Target, a bacterial heme-binding protein: MITVVDDGGQLIYLERSDGAASGMVDASIKKAKSAALYGFSTKALEQQIVQGHPGFQNLPDILPIEGGVPVVINGQLAGAVGVAGGASVDDGAFAEKIAAALKTGN

Starting nanobody, numbered sequentially rather than by an antibody scheme: QVQLQESGGGLVQPGGSLRLSCAASGSDISRDPGGWYRQVPGKERELVATINSNGRTYFADSARGRFTISRGNAKNTVYLQMNNLKPEDTAVYYCWSYDYEETKEFTWGQGTQVTVSS

The predicted pose of the binder on its target:
Amino acid sequence: MITVVDDGGQLIYLERSDGAASGMVDASIKKAKSAALYGFSTKALEQQIVQGHPGFQNLPDILPIEGGVPVVINGQLAGAVGVAGGASVDDGAFAEKIAAALKTGN
Amino acid sequence: QVQLQESGGGLVQPGGSLRLSCAASGSDISRDPGGWYRQVPGKERELVATINSNGRTYFADSARGRFTISRGNAKNTVYLQMNNLKPEDTAVYYCWSYDYEETKEFTWGQGTQVTVSS
Repeated sequence: MITVVDDGGQLIYLERSDGAASGMVDASIKKAKSAALYGFSTKALEQQIVQGHPGFQNLPDILPIEGGVPVVINGQLAGAVGVAGGASVDDGAFAEKIAAALKTGN
Repeated sequence: QVQLQESGGGLVQPGGSLRLSCAASGSDISRDPGGWYRQVPGKERELVATINSNGRTYFADSARGRFTISRGNAKNTVYLQMNNLKPEDTAVYYCWSYDYEETKEFTWGQGTQVTVSS
């Protein structure tokens, strides 16, 4: 499950795998929106919460689970990618690859 | 690598104002997400305010309407303007910044004490 949003968190692209659960669609959208609205990866956000900064959980429109990655082009936040449906580490790795491809125009 | 230094803390009477500064060195934070976090003694730590790369902000309910967050990009600094201060705002305030382009990690300052005494 893959979501791409603009720098305001508005949907650009959504790719749903066959058999993906509805909760995974929502999760991928929230991960993408988290990264786009605040400019940090949901992995980094998750780590801050675990490392004793639980107040980050109060940010609106977030899902603090690895898989959301900002897309930064020429130093400017251009949007974000959210991936859900796998293990968080795998979702995060895939999101990073997609974000890197978007920077280069692939 | 970026280093953050808070300043502007101190003792203030209820209803007063303070402006906290978070000055960065070693890297430019003008486009980086940043914000302020506070530790009130005996209570949970609280995320007070954020500012993202495009200037969008978030405030905790306890701060909304009284605090503003801004950048001094020429000074590589993030500010927290705190108005109408209350005794419950007494805390150590920490600034933070997230380097979304290179290191992709949070950096934290050492904290500055704000005391609002009746």

All structures and outcomes here are computed predictions, not laboratory measurements.

## Mutant 1

The starting nanobody, the initial reference, receives Arg31 to Lys in CDR1 and Phe106 to Tyr in CDR3. Arg31 grazes the target's Asn74, Gly75 and Gln76, while Phe106 packs against its Phe40, Ala44, Gln48 and Phe56.

The pair is a major setback for predicted binding and is dropped. No reliable bound structure emerges. A hydroxyl may fit poorly in that largely nonpolar site, but either mutation could be responsible.

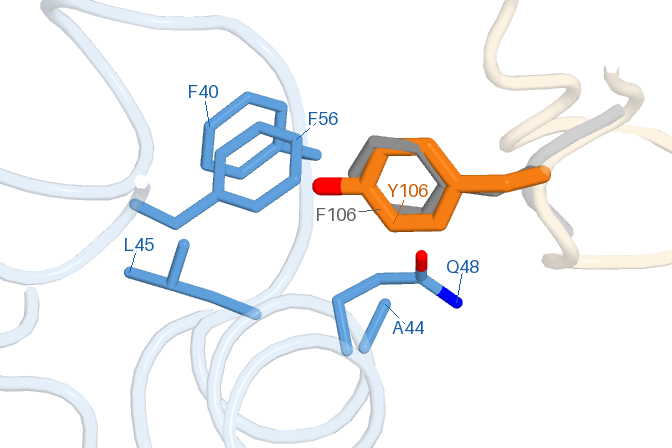
Phe106 to Tyr, with the old side chain gray, the new one orange, and target residues including Phe40 and Phe56 blue. Throughout, dashed lines are the polar contacts of just the one model drawn; the text follows the consensus of the predictions, so the two can differ.

## Mutant 2

Thr50 to Ser in CDR2 comes with Tyr98 to Pro in CDR3. Thr50 brushes the target's Tyr38 and Leu59, and Tyr98 rests on its Gly39, Phe40 and Ala44.

The binder probably holds the target about as tightly, and the reference stays. Ser50 still brushes Leu59, and Pro98 keeps Gly39 and Phe40, suggesting that a small nonpolar ring can cover enough of this surface.

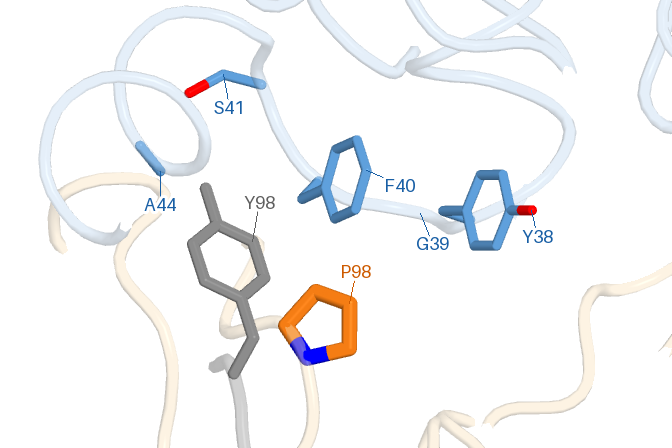
Tyr98 to Pro near the target's Gly39, Phe40 and Ala44.

## Mutant 3

The mutation is Pro33 to Ile, in CDR1, where the proline sits against the target's Gly39.

It is expected to weaken the complex and is not kept. Ile33 adds contact with the target's Tyr38, but the binder's Tyr37 leaves target Gly55, and its Tyr100 loses a backbone hydrogen bond to target Gly75. The bulkier side chain may shift how the nanobody sits.

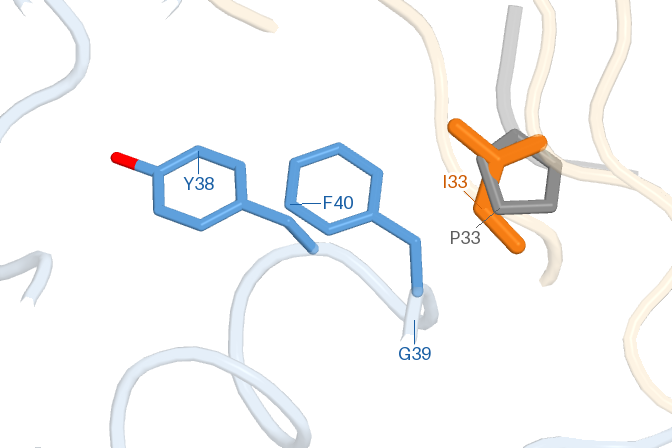
Pro33 to Ile beside the target's Tyr38, Gly39 and Phe40.

## Mutant 4

Asn54 to Lys changes a CDR2 residue that only skims the target's Asp7.

The modelled grip is essentially no tighter or looser, so the reference stands. Lys54 forms a salt bridge with Asp7, but the cost of shedding water and fixing a flexible side chain may cancel the attraction.

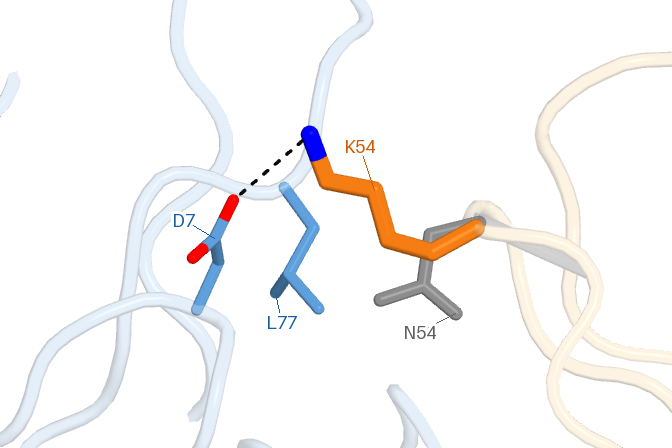
Asn54 to Lys near the target's Asp7 and Leu77.

## Mutant 5

This mutant combines Asn52 to Val in CDR2 with Tyr100 to Asp in CDR3. Asn52 touches the target's Tyr38 and hydrogen-bonds to its Leu37 backbone. Tyr100 contacts the target's Gly39 and Val72 and bonds to its Gly75 backbone.

Together they improve predicted binding, and this becomes the reference. Val52 keeps only Tyr38. Asp100 keeps Val72 and forms a salt bridge with the target's Lys103, although the binder's Lys104 now lies near that same positive charge. The bridge may help, but the pair's effects are not separated.

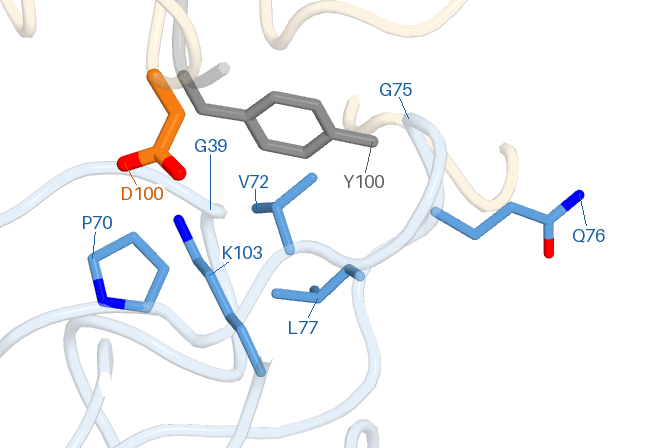
Tyr100 to Asp near the target's Gly39, Val72 and Lys103.

## Mutant 6

Tyr58 to Asp replaces a CDR2 ring that lies on the target's Leu59 and Pro60 and hydrogen-bonds to its Asn58 backbone.

The binder is predicted to bind less tightly, and the mutation is discarded. Asp58 keeps Pro60 and bonds to the target's Tyr38, but loses Leu59 and Asn58. A short, charged side chain is likely a poor cover for this hydrophobic patch.

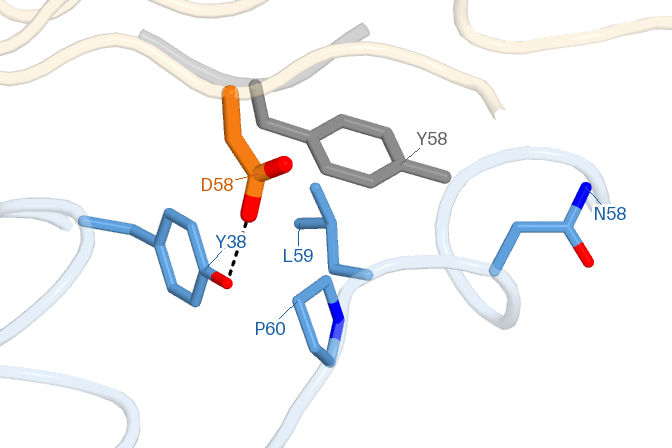
Tyr58 to Asp beside the target's Tyr38, Leu59 and Pro60.

## Mutant 7

Ser53 to Gly in CDR2 accompanies Asp100 to Glu. Ser53 hardly reaches the target's Leu77, while Asp100 contacts its Val72 and pairs with its Lys103.

The complex is expected to strengthen, making this the new reference. Gly53 has no stable contact. Glu100 gives up the salt bridge but packs against the target's Pro70 and Val72, and the binder's Glu101 also reaches Val72. Binder Lys104 no longer sits close to target Lys103. Better packing, less repulsion or glycine's flexibility could each contribute.

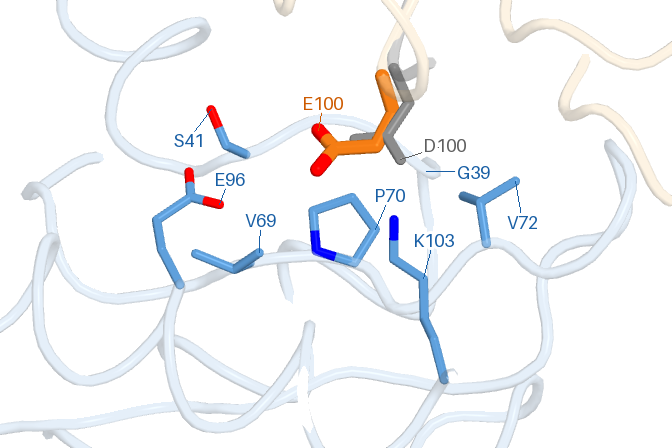
Asp100 to Glu near the target's Pro70, Val72 and Lys103.

## Mutant 8

Lys104 to Gln alters a CDR3 residue in glancing contact with the target's Ala44 and Glu96.

The predicted grip is about the same, and the reference is retained. Gln104 touches the same residues just as lightly, so the charge here seems to matter little.

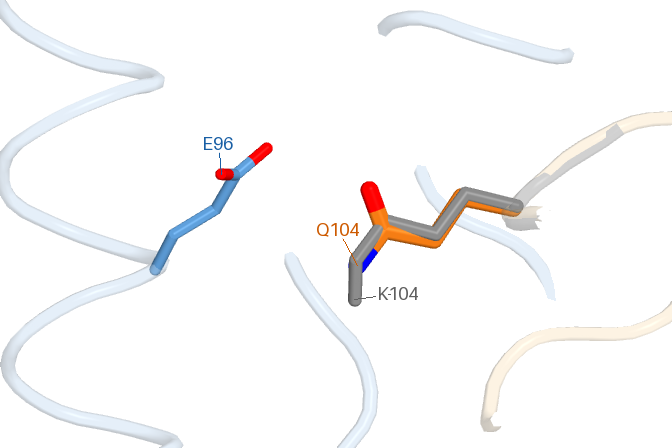
Lys104 to Gln near the target's Glu96.

## Mutant 9

Val52 to His is paired with Glu100 to Trp. Val52 leans on the target's Tyr38, and Glu100 on its Pro70 and Val72.

The pair is a setback for modelled binding and is set aside. His52 adds target Phe40 and a bond to the Tyr38 backbone, while Trp100 trades Pro70 for target Gly39 and Leu77. The binder's Arg56 loses backbone bonds to target Asp7 and Ala36, so the larger rings may displace neighbouring contacts.

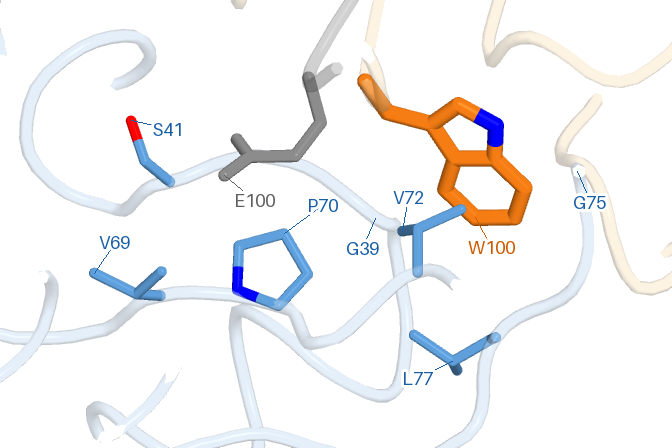
Glu100 to Trp near the target's Gly39, Pro70, Val72 and Leu77.

## Mutant 10

Tyr58 to Glu joins Phe106 to Leu. Tyr58 covers the target's Leu59 and Pro60, and Phe106 nestles among its Phe40, Ala44, Gln48 and Phe56.

Binding is probably far less tight, and neither mutation is kept. Glu58 trades Leu59 for the target's Tyr38, and Leu106 loses Phe40 and Ala44. Both give up hydrophobic packing, so the cost may be shared.

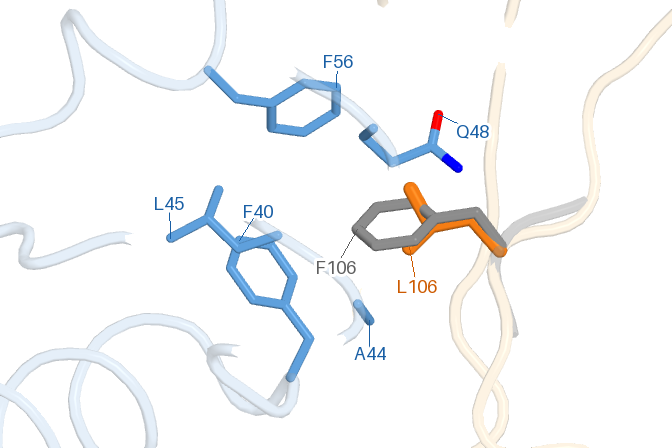
Phe106 to Leu among the target's Phe40, Ala44, Gln48 and Phe56.

## Mutant 11

Val52 to Asn restores the starting residue at a position where valine contacts the target's Tyr38.

The reversion is expected to strengthen the complex and becomes the reference. Asn52 regains its bond to the target's Leu37 backbone. The binder's Gly53 backbone now bonds to target Gln76, and its Asn54 to target Asp7 and Gln76, while its Arg56 loses backbone bonds. The amide appears to anchor CDR2, which suggests that Asp100 drove the gain in mutant 5.

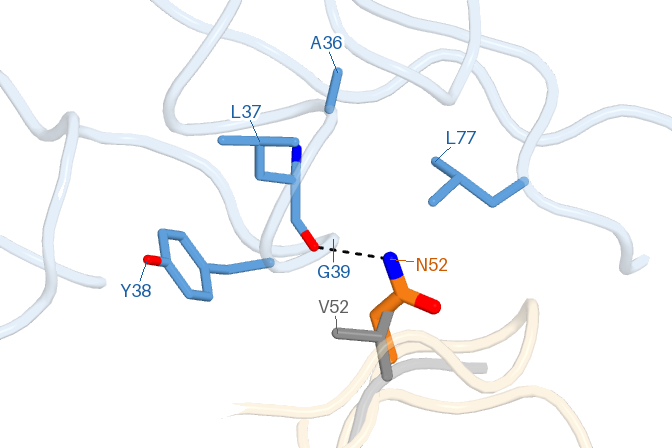
Val52 to Asn beside the target's Leu37 and Tyr38.

## Mutant 12

Pro33 to His comes with Tyr58 to Val. Pro33 meets the target's Gly39, and Tyr58 its Leu59 and Pro60.

The predicted grip is much looser, and the reference holds. The complex cannot be modelled with confidence, so no contacts explain the result. Both positions have already proved sensitive to single mutations.

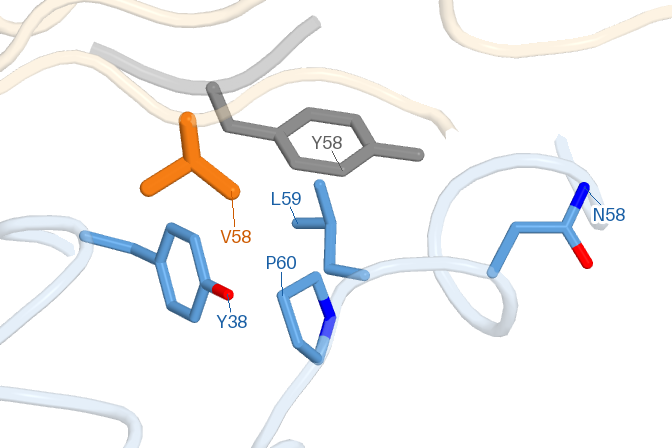
Tyr58 to Val near the target's Leu59 and Pro60.

## Mutant 13

Asn54 to Lys is combined with Tyr98 to Asp. Asn54 now hydrogen-bonds to the target's Asp7, Gln76 and Leu77 backbone. Tyr98 lies across the target's Gly39, Phe40 and Ala44 and bonds to its Ser41 backbone.

The pair is a large setback for predicted binding and is dropped. Lys54 swaps its hydrogen bonds for a salt bridge to Asp7, and Asp98 keeps only Phe40. A charge on that nonpolar surface is a plausible cause, though Lys54, neutral in mutant 4, now has more to disrupt.

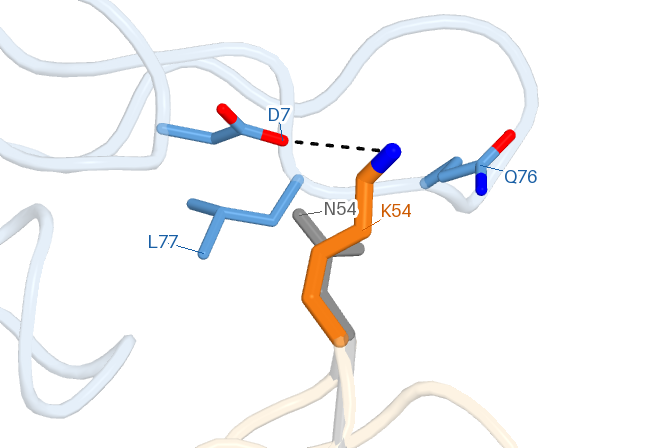
Asn54 to Lys near the target's Asp7, Gln76 and Leu77.

## Mutant 14

Pro33 to Leu accompanies Glu101 to Leu in CDR3. Pro33 touches the target's Gly39, and Glu101 its Val72.

The binder is predicted to bind much less tightly, so both are discarded. Leu101 keeps Val72, but Leu33 moves from Gly39 to the target's Tyr38 and Phe40, and the binder's Trp96 and Phe106 lose Phe40. Leu33 may be crowding them out, although it is not tested alone.

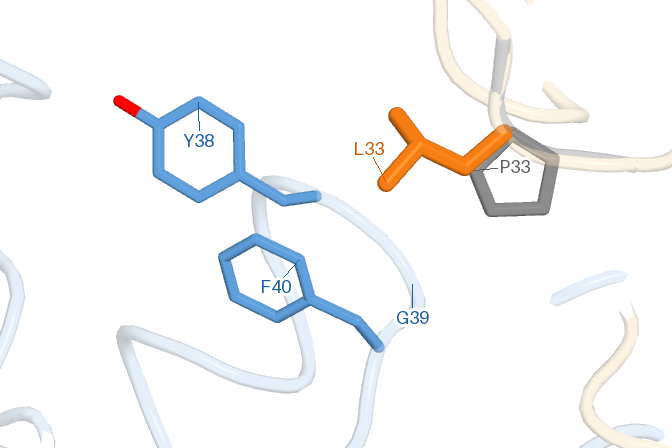
Pro33 to Leu beside the target's Tyr38, Gly39 and Phe40.

## Mutant 15

Tyr98 to Glu is paired with Phe106 to Leu. Both rings contact the target's Phe40 and Ala44. Tyr98 also reaches its Gly39 and Ser41, and Phe106 its Gln48 and Phe56.

The complex is expected to weaken sharply, and the reference stays. No dependable binding arrangement is found, perhaps because both rings leave the same patch at once.

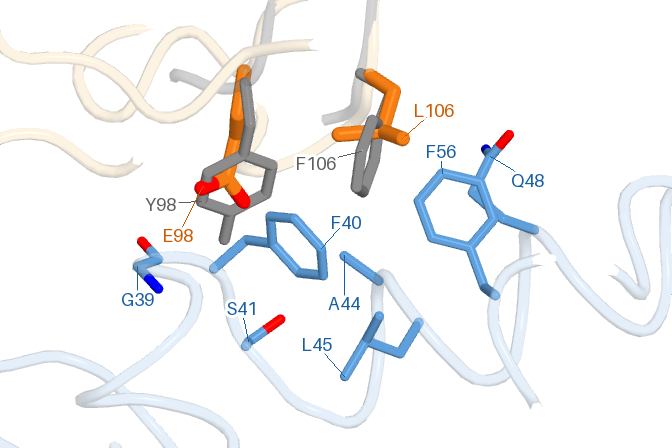
Tyr98 to Glu and Phe106 to Leu around the target's Phe40, Ala44 and Phe56.

## Mutant 16

Phe106 to Ser, on its own, replaces the ring set among the target's Phe40, Ala44, Gln48 and Phe56.

The modelled grip is far looser, and the mutation is not kept. Ser106 hydrogen-bonds to Gln48 but loses the packing, which points to this ring as a hydrophobic anchor.

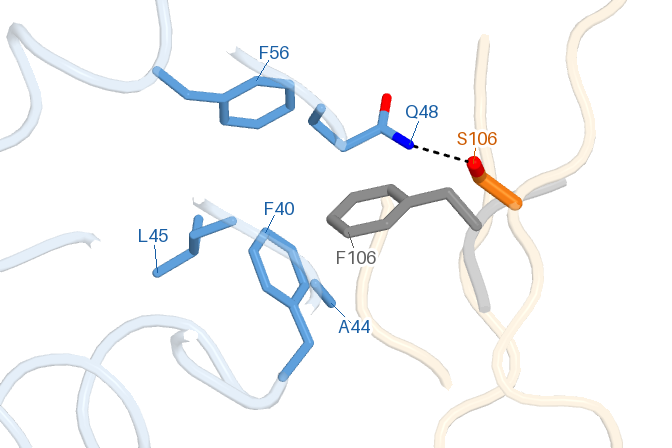
Phe106 to Ser among the target's Phe40, Gln48 and Phe56.

## Mutant 17

Arg56 to Lys in CDR2 joins Phe106 to Val. Arg56 rests on the target's Leu37, and Phe106 on its Phe40, Ala44, Gln48 and Phe56.

The pair is a severe setback for predicted binding and is dropped. Lys56 preserves the Leu37 contact, whereas Val106 retains only Gln48. Valine is the likelier cause, being nonpolar but apparently too short to span the site.

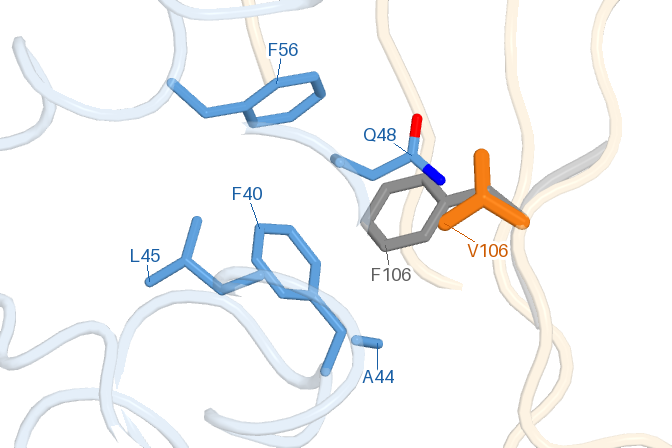
Phe106 to Val among the target's Phe40, Gln48 and Phe56.

## Mutant 18

Pro33 to Ile is repeated on the current reference, where proline still sits against the target's Gly39.

Binding is probably much less tight, and the reference is unchanged. Ile33 again adds the target's Tyr38, but the binder's Trp96 loses target Phe40, and its Gly53 loses the bond to target Gln76. Proline's compactness and rigidity seem to matter more than extra contact.

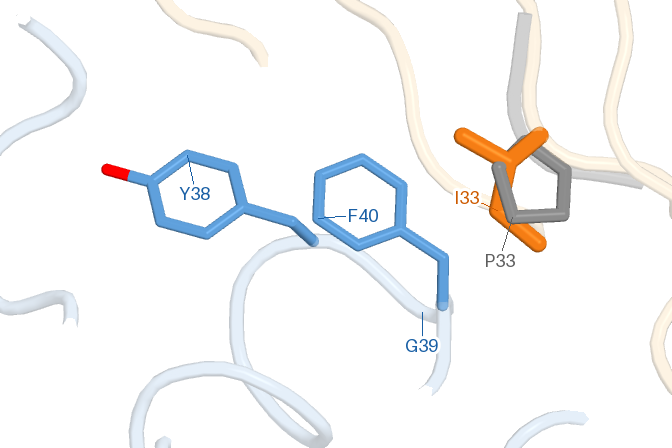
Pro33 to Ile next to the target's Tyr38, Gly39 and Phe40.

## The final design and what the target wants

The best design is mutant 11: QVQLQESGGGLVQPGGSLRLSCAASGSDISRDPGGWYRQVPGKERELVATINGNGRTYFADSARGRFTISRGNAKNTVYLQMNNLKPEDTAVYYCWSYDEEETKEFTWGQGTQVTVSS

It differs from the start by Ser53 to Gly and Tyr100 to Glu. Its interface is confidently modelled, and its predicted binding is far better.

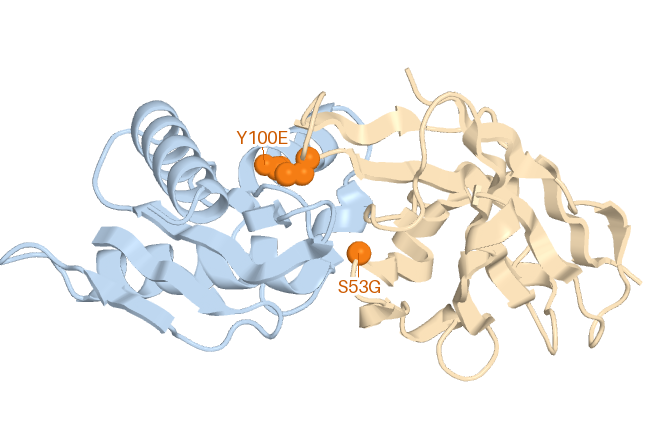
The final complex, with the target pale blue, the binder pale orange and the changed side chains as orange spheres.

The predictions favor an aromatic core over the target's Phe40, Ala44 and Phe56. The binder's Phe106 anchors it, and every mutant replacing that residue, even with tyrosine, fares far worse. Binder Tyr37, Trp96 and Trp108 also meet target Phe56 but are untested. Binder Tyr58 suits the target's Leu59 and Pro60, and compact Pro33 suits its Gly39. Position 98 appears to accept tyrosine or proline.

Around that core, the predictions favor asparagine at binder position 52 to bond with the target's Leu37 backbone, Gly53 and Asn54 facing its Gln76, and Glu100 along its Pro70 and Val72. They argue against larger residues at binder position 33, smaller ones at 106 and acids at 58 or 98, and against counting on a new salt bridge or hydrogen bond to repay lost packing.